Nanobody design against a thioredoxin-like domain

The site on this thioredoxin-like domain-containing protein from Gracilimonas posed a mixed chemical problem. It consisted mostly of loops, with hydrophobic side chains lying among polar ones and exposed backbone. A binder had to cover the greasy surface without leaving buried polar groups short of hydrogen-bond partners.

Target sequence: MKTYLTLFFLLLSTSAFAQEQLTVFYFGASDCGPCNRPDVIESIDKIRANFDSQHTNYDTKLVMVAMDEDIDTGLKYISKYDEWDEISIGSRYHNENTLAHLNNIMIPGVPHIIIFKDTFEVGDYGVEIIKNRELVKNILSGEEIVSWVDGEMKLD

Starting nanobody: EVQLVESGGGLVQAGDSLRLSCTASGRTSIILLMAWFRQAPGKEREFVSVINVRNGLTDYADSVRGRFSISADSAKNTVYLQMNSLKPEDTAVYYCAVFNKFLSHDKVRPEDVDHWGQGTQVTVSS

Computed backbone of the complex, before any changes:
């Protein structure tokens, strides 16, 4: 009985999963004029709706970052969009995503799309941790974001 | 409420080197980018170089890439422009510039500058 249970779990655990993830960060703010243009908002919604289907060889994770100083204002800005996998709100200088990603960019402005290709490993605590993170896309400005989305969100 | 003081301009020969300095004072904690622009007689101000003072990343106009080097001393709120292999076409008034707000595009343009220095003349004779 124990041997059959072990074989059954081993067969299920050998299913191929994509080990690579595309993590998409959008950085915007309520006081950013271009972030609030209807065509830019529509383009950001298209990323959320279609990005996964455009990149079927990857898992995808979509992160909305509102860089507003005030939390309530940031919440109102985020409410313009459908649901995302993660949201982040906070001061533009003390926001953890700003510190981690935008502060490593020459011009850390908004609206901004940053995409990483991530690989994971299981850490000592049994949770996934990032093994490698590669920057694959960096798009600043409403015009460039709209153009990129209209061009089918290509990474190369 | 940011004040900028440039120094280091002068008259030099083609092929010489020169180092410009720009020191910021006042509310310097809000500064994001520091840049150099230049203006030759009868021309518009043009971008030369920029440094992000938060992370140290730099960029250059194509006409100066490989010859000019921008650096910062954050403890002194000072940026430097090392200008090597100077050419007569580098003759201009050089302006220090500060950006203290988000940019909504990936270009460093004069119309987006928050504060300008007074400028320092660089003359390169052939």
């Amino acid at each position: 009985m124990k041997t059959y249970l072990t074989l059954f779990f081993l067969l299920l655990s050998t299913s191929a999963f994509a080990q690579e993830q595309l993590t998409v960060f959008y950085f915007g703010a309520s006081d950013c004029g271009p972030c609030n243009r209807p065509d830019v908002i529509e383009s950001i919604d298209k990323i959320r709706a279609n990005f996964d289907s455009q990149h079927t060889n990857y898992d995808t994770k979509l992160v909305m970052v509102a860089m507003d100083e005030d939390i309530d204002t940031g919440l109102k800005y985020i409410s313009k969009y459908d649901e995302w996998d993660e949201i982040s709100i906070g001061s533009r200088y003390h926001n953890e995503n700003t510190l981690a990603h935008l502060n490593n960019i020459m011009i850390p402005g908004v609206p901004h799309i940053i995409i990483f290709k991530d690989t994971f490993e299981v850490g000592d605590y049994g949770v996934e941790i990032i093994k490698n993170r590669e920057l694959v896309k960096n798009i600043l400005s409403g015009e460039e974001i709209v153009s990129w989305v209209d061009g089918e969100m290509k990474l190369d | 409420e940011v004040q900028l003081v440039e120094s280091g301009g002068g008259l030099v020969q083609a092929g010489d080197s020169l180092r410009l300095s720009c020191t910021a004072s006042g509310r310097t904690s809000i500064i994001l980018l520091m840049a150099w622009f230049r203006q030759a007689p009868g021309k518009e101000r043009e971008f030369v170089s920029v440094i992000n003072v938060r992370n140290g990343l730099t960029d250059y106009a194509d006409s100066v890439r490989g010859r000019f080097s921008i650096s910062a001393d954050s403890a002194k709120n000072t940026v430097y422009l090392q200008m090597n292999s100077l050419k007569p076409e580098d003759t201009a008034v050089y302006y220090c510039a500060v950006f203290n707000k988000f940019l909504s595009h990936d270009k460093v343009r004069p119309e987006d500058v928050d504060h300008w220095g007074q400028g320092t003349q660089v003359t390169v004779s052939s």

Residues are numbered sequentially along each chain, not by an antibody scheme. Every structure and outcome here was a computed prediction, and none was measured in a laboratory.

In the starting model, the nanobody's CDR2 laid Val50 and Leu57 against target Met106, while its Asn52 and Asn55 hydrogen-bonded to the nearby target backbone. Leu32 of CDR1 rested on target Pro108, and CDR3 covered a patch that included target Pro34, Ile107 to Val110, and Leu140. Each mutant was built on the current lead, initially this design, and its edits were kept only if it ranked higher.

The first mutant was L57W/S104A. Binder Leu57 had lain against target Ile105 and Met106, and binder Ser104 against target Pro34. With these edits, the complex was predicted to form less readily. No reliable pose emerged. The bulky indole may have fitted poorly, or the lost hydroxyl may have mattered, but the two effects could not be separated.

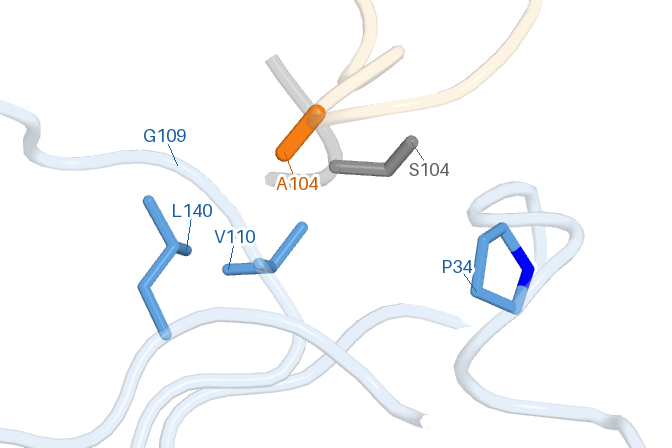
S104A is shown with the old side chain in gray, the new one in orange, and target Pro34, Gly109, Val110 and Leu140 in blue. Only one of the repeated predictions is pictured each time, with dashes for its possible hydrogen bonds; the discussion ignores those that don't recur across predictions.

D59F replaced a binder aspartate that only grazed target Met106. The mutant was modelled as likely looser than the current lead. Its placement was uncertain, so nothing suggested that the ring had found useful packing on the methionine.

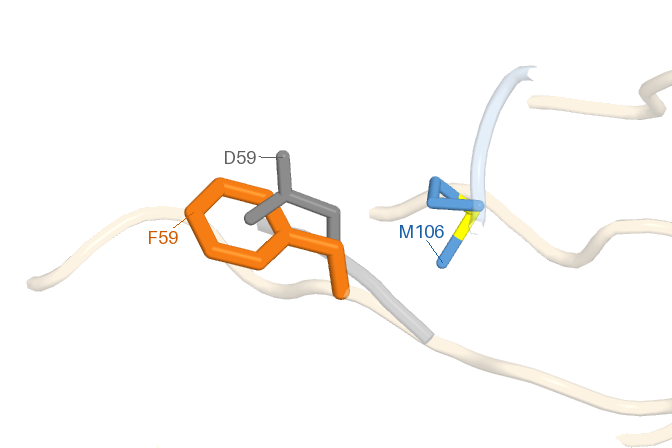
D59F is shown beside target Met106.

L33Y/L57E changed binder Leu33, at the fringe of target Met106, and binder Leu57, which covered target Ile105 and Met106. Modelled in complex, it seemed a weaker binder. The new contacts could not be assigned. A carboxylate is costly to bury against hydrophobic side chains, although the larger tyrosine could also have been responsible.

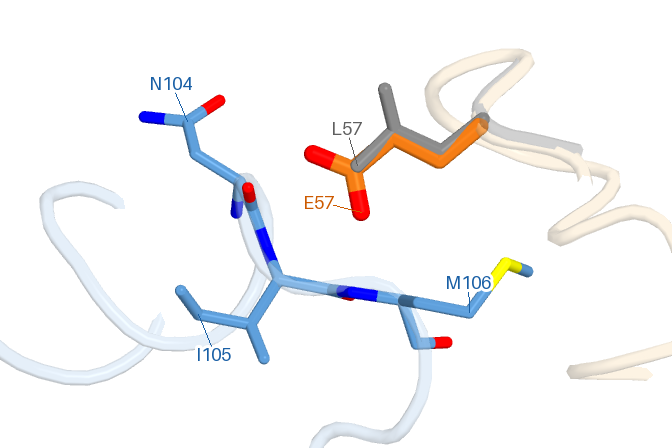
L57E is overlaid on the earlier design's pose, near target Asn104, Ile105 and Met106.

L103M/H105W/V108K altered CDR3. Binder Leu103 had packed against target Ile107 and shared a backbone hydrogen bond with target Val110. Binder His105 had brushed target Ile107, Leu140 and Ser141, and binder Val108 had just reached that isoleucine. The predicted effect was weaker binding. With three edits and no dependable pose, the cause remained open.

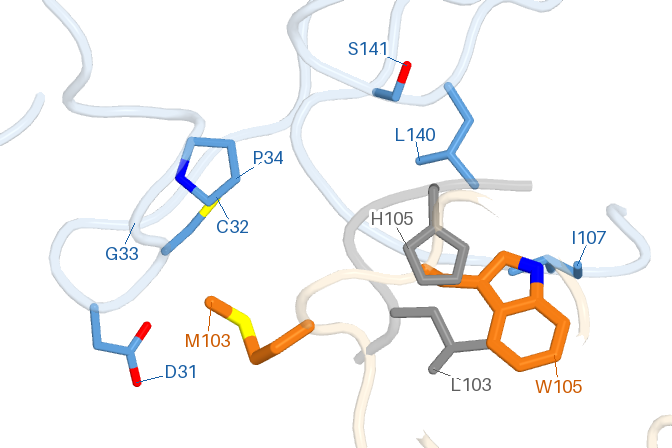
L103M and H105W are overlaid on the earlier design's pose, among target residues including Pro34, Ile107, Leu140 and Ser141.

S104T added a methyl group to the binder serine resting on target Pro34. Placed in the current lead, it shifted predicted binding favorably and was carried forward. Threonine met the same proline. Its branched side chain may have filled the space more snugly or steadied the loop while retaining the hydroxyl.

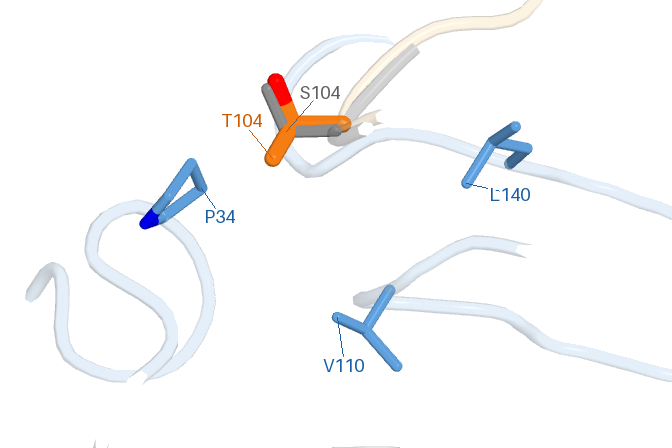
S104T is shown with target Pro34, Val110 and Leu140.

In I30V/N100G/L103V, binder Ile30 had lacked a steady partner, binder Asn100 had skimmed target Tyr93, and binder Leu103 had engaged target Ile107 and Val110. Given these edits, the complex was expected to form less readily. Binder Val103 kept both interactions, and target Tyr93 gained a backbone hydrogen bond from binder Val30 and packing from binder Arg54. However, binder Gly100 made no steady contact, binder Phe102 lost its packing on target Pro108 and Gly109, and binder Asp106 approached the like-charged target Glu144. Those costs plausibly outweighed the gains.

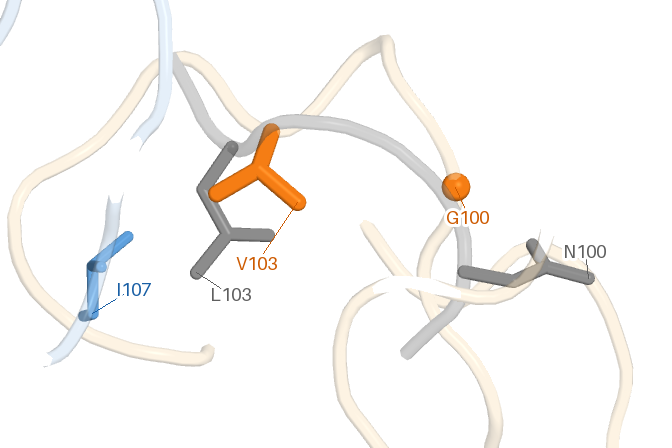
L103V and N100G are shown with target Ile107.

L33F/L103F/T104S put rings in place of binder Leu33, which grazed target Met106 and Pro108, and binder Leu103, which met target Ile107 and Val110. It also restored serine beside target Pro34. This mutant was computed to be far looser than the current lead, and it had no trustworthy pose. Giving up the threonine probably contributed, and either ring may have added crowding.

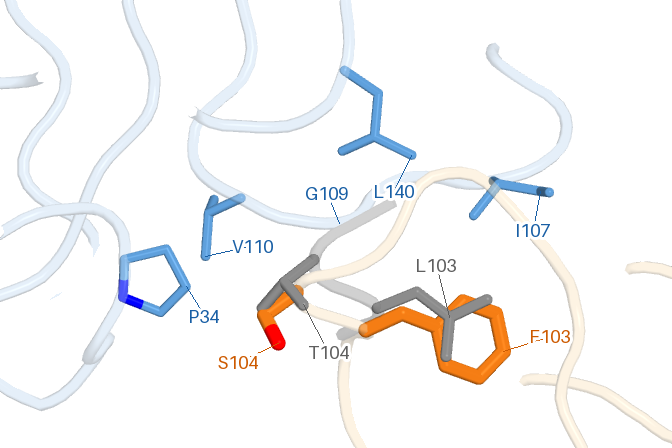
L103F and T104S are shown with target Pro34, Ile107, Gly109, Val110 and Leu140.

R54F/F102Q/D106Y replaced binder Phe102, which lay among target Met67, Arg92, Leu102 and Pro108 to Val110. Binder Arg54 had lightly touched target Tyr93 and Asn103, as binder Asp106 had target Ile107 and Leu140. In the model this appeared a much weaker binder, with no settled placement. Polar glutamine in a largely nonpolar patch was a reasonable suspect, though it was never tried alone.

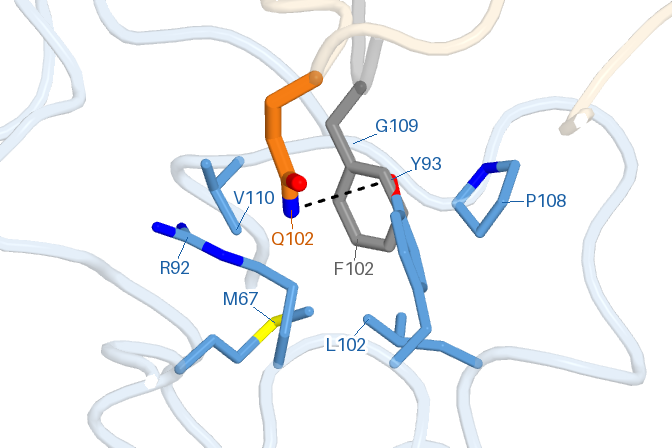
F102Q is shown among target Met67, Arg92, Tyr93, Leu102 and Pro108 to Val110.

L33A shortened binder Leu33, which had only marginal contact with target Met106 and Pro108. The expected effect was much weaker binding. No convincing pose remained. So large a loss from so little contact suggested that the leucine supported the nanobody's own binding loops, which would also fit the losses in both mutants with an aromatic ring there.

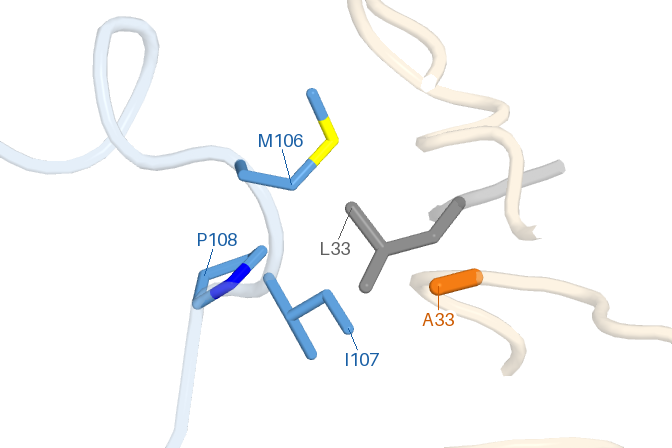
L33A is shown near target Met106, Ile107 and Pro108.

N52L/T104L changed binder Asn52, hydrogen-bonded to the backbone of target Ile105 and Met106, and binder Thr104, beside target Pro34. In the current lead, the pair shifted predicted binding sharply for the worse. The new contacts were unresolved. A leucine side chain cannot replace an amide's hydrogen bonds, and it may also have been too large beside the proline.

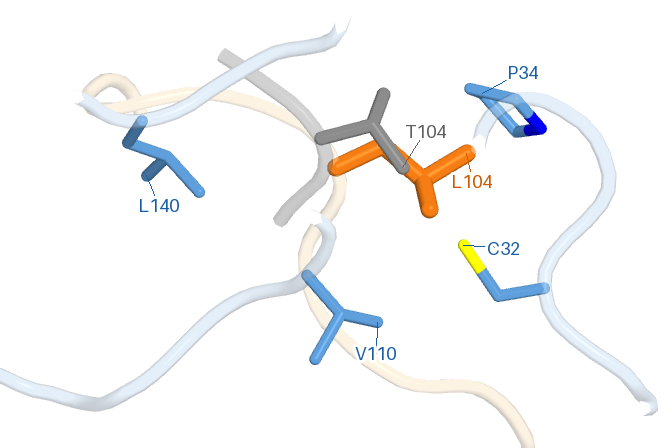
T104L is shown with target Cys32, Pro34, Val110 and Leu140.

D106P replaced the binder aspartate at the edge of target Ile107 and Leu140. The complex was predicted to form about as readily as before, so the current lead stood. Proline brushed the same residues and target Ser141, while binder Phe102 gained packing on target Tyr93. The aspartate's charge was apparently dispensable.

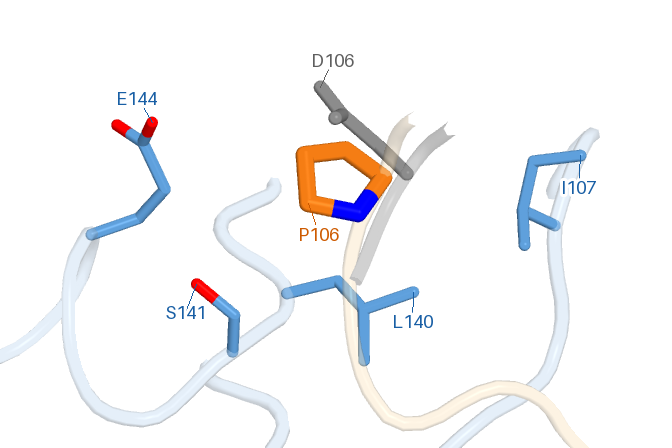
D106P is shown with target Ile107, Leu140, Ser141 and Glu144.

H105S trimmed the binder histidine that skimmed target Ile107, Leu140 and Ser141. The prediction was for looser binding than in the current lead. The mutant could not be placed with confidence, and the histidine's light contacts did little to explain the loss.

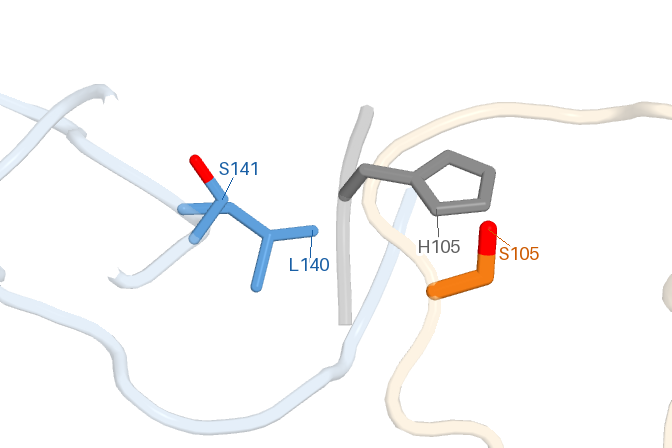
H105S is overlaid on the earlier design's pose, beside target Leu140 and Ser141.

I30S/F102L/D106P changed binder Ile30, which had no steady contact, binder Phe102, in the patch around target Met67 and Val110, and binder Asp106, bordering target Ile107 and Leu140. Modelled with the target, it seemed a stronger binder and became the current lead. Binder Leu102 kept target Met67, Arg92, Gly109 and Val110, and exchanged target Leu102 and Pro108 for Tyr93. Binder Ser30 stayed free and binder Pro106 touched only lightly. Binder Leu32 and Asn55 gained packing on target Tyr93 and Asn103, respectively. Since D106P alone had been neutral, the smaller hydrophobe may have let the loops settle, but I30S or the combination could have mattered too.

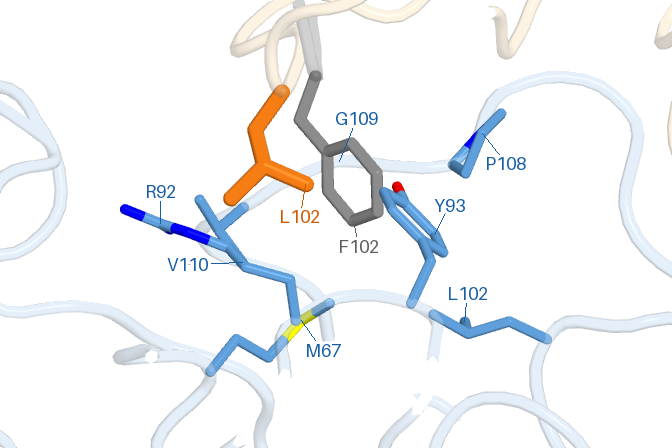
F102L is shown among target Met67, Arg92, Tyr93, Leu102 and Pro108 to Val110.

I51F/N52F replaced binder Ile51, which scarcely reached target Met106, and binder Asn52, which bonded to the backbone of target Ile105 and Met106. The computed effect was far weaker binding, without a credible pose. Both mutants lacking this asparagine had thus fallen steeply, which pointed to its hydrogen bonds, although each carried a second edit.

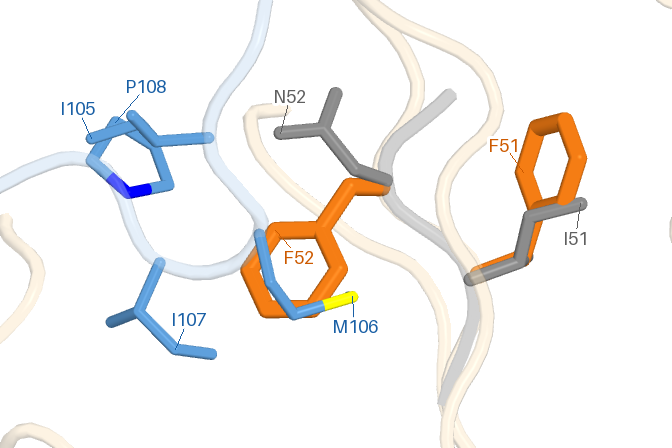
N52F and I51F are overlaid on the earlier design's pose, along target Ile105 to Pro108.

H105L put an aliphatic side chain where binder His105 grazed target Ile107, Leu140 and Ser141. Introduced into the current lead, it shifted modelled binding unfavorably. Leucine touched the same residues just as lightly, so the added hydrophobicity apparently bought no packing.

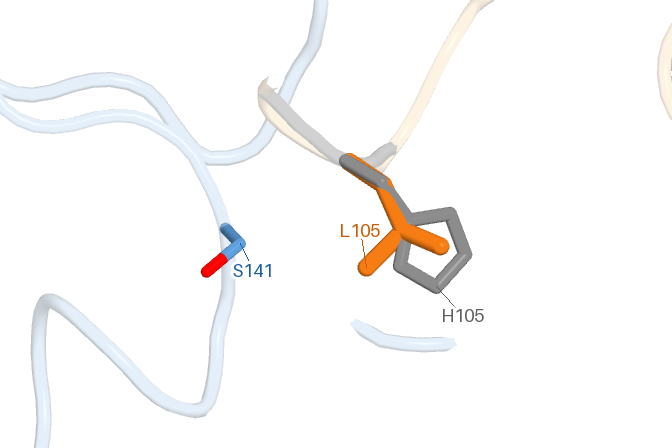
H105L is shown beside target Ser141.

S29D/H105S changed binder Ser29, which had no stable target contact, and binder His105, still bordering target Ile107, Leu140 and Ser141. With both edits, the complex was predicted to form more readily, and both were kept. Binder Asp29 made no steady contact, and binder Ser105 only brushed target Ile107 and Leu140, so these contacts did not explain the gain. Because H105S alone had lost earlier, either the aspartate or the intervening I30S/F102L/D106P presumably made the difference.

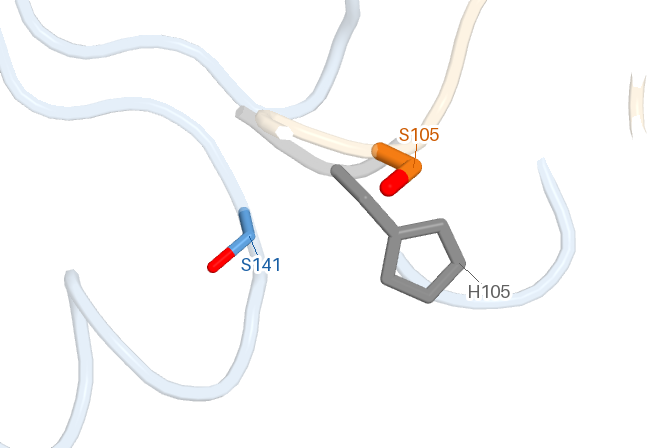
H105S is shown beside target Ser141.

The best design overall carried S29D/I30S/F102L/S104T/H105S/D106P. It ranked far above the start in predicted binding, although confidence in its modelled interface was only moderate.

Final nanobody: EVQLVESGGGLVQAGDSLRLSCTASGRTDSILLMAWFRQAPGKEREFVSVINVRNGLTDYADSVRGRFSISADSAKNTVYLQMNSLKPEDTAVYYCAVFNKLLTSPKVRPEDVDHWGQGTQVTVSS

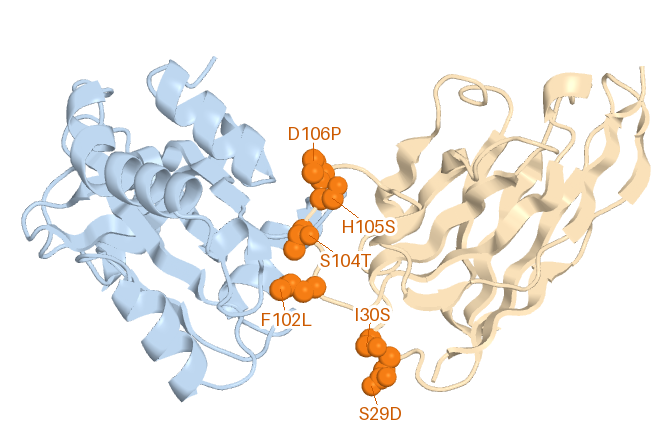
The final complex is shown with the target in pale blue, the binder in pale orange, and side chains that differ from the start as orange spheres.

The predictions favored an unchanged CDR2, with aliphatic Val50 and Leu57 covering target Met106 and the amides of binder Asn52 and Asn55 bonding to the backbone at target Asn103, Ile105 and Met106. They also favored leucine at binder position 33, despite its slight contact. In the final model, target Tyr93 was a shared partner, packed by binder Leu32 and Leu102 and hydrogen-bonded by binder Arg54 and the backbone of binder Leu103.

In CDR3, the predictions favored side chains of modest size. Hydrophobic binder Leu102 ended up against target Asp31, Cys32, Tyr93 and Val110, and binder Leu103 kept its backbone pairing with target Val110. Binder Thr104, on target Pro34, was the only gain traced to a single edit. Binder Pro106 was tolerated against target Leu140 and Ser141, while serine at binder position 105 succeeded only alongside other edits. The predictions weighed against shrinking binder Leu33, placing phenylalanine at binder position 59 or placing leucine at 105. On the less certain evidence of combined edits, they also disfavored losing binder Asn52, adding charge or bulk at binder position 57, making binder position 102 polar, or crowding the loops with new aromatic rings.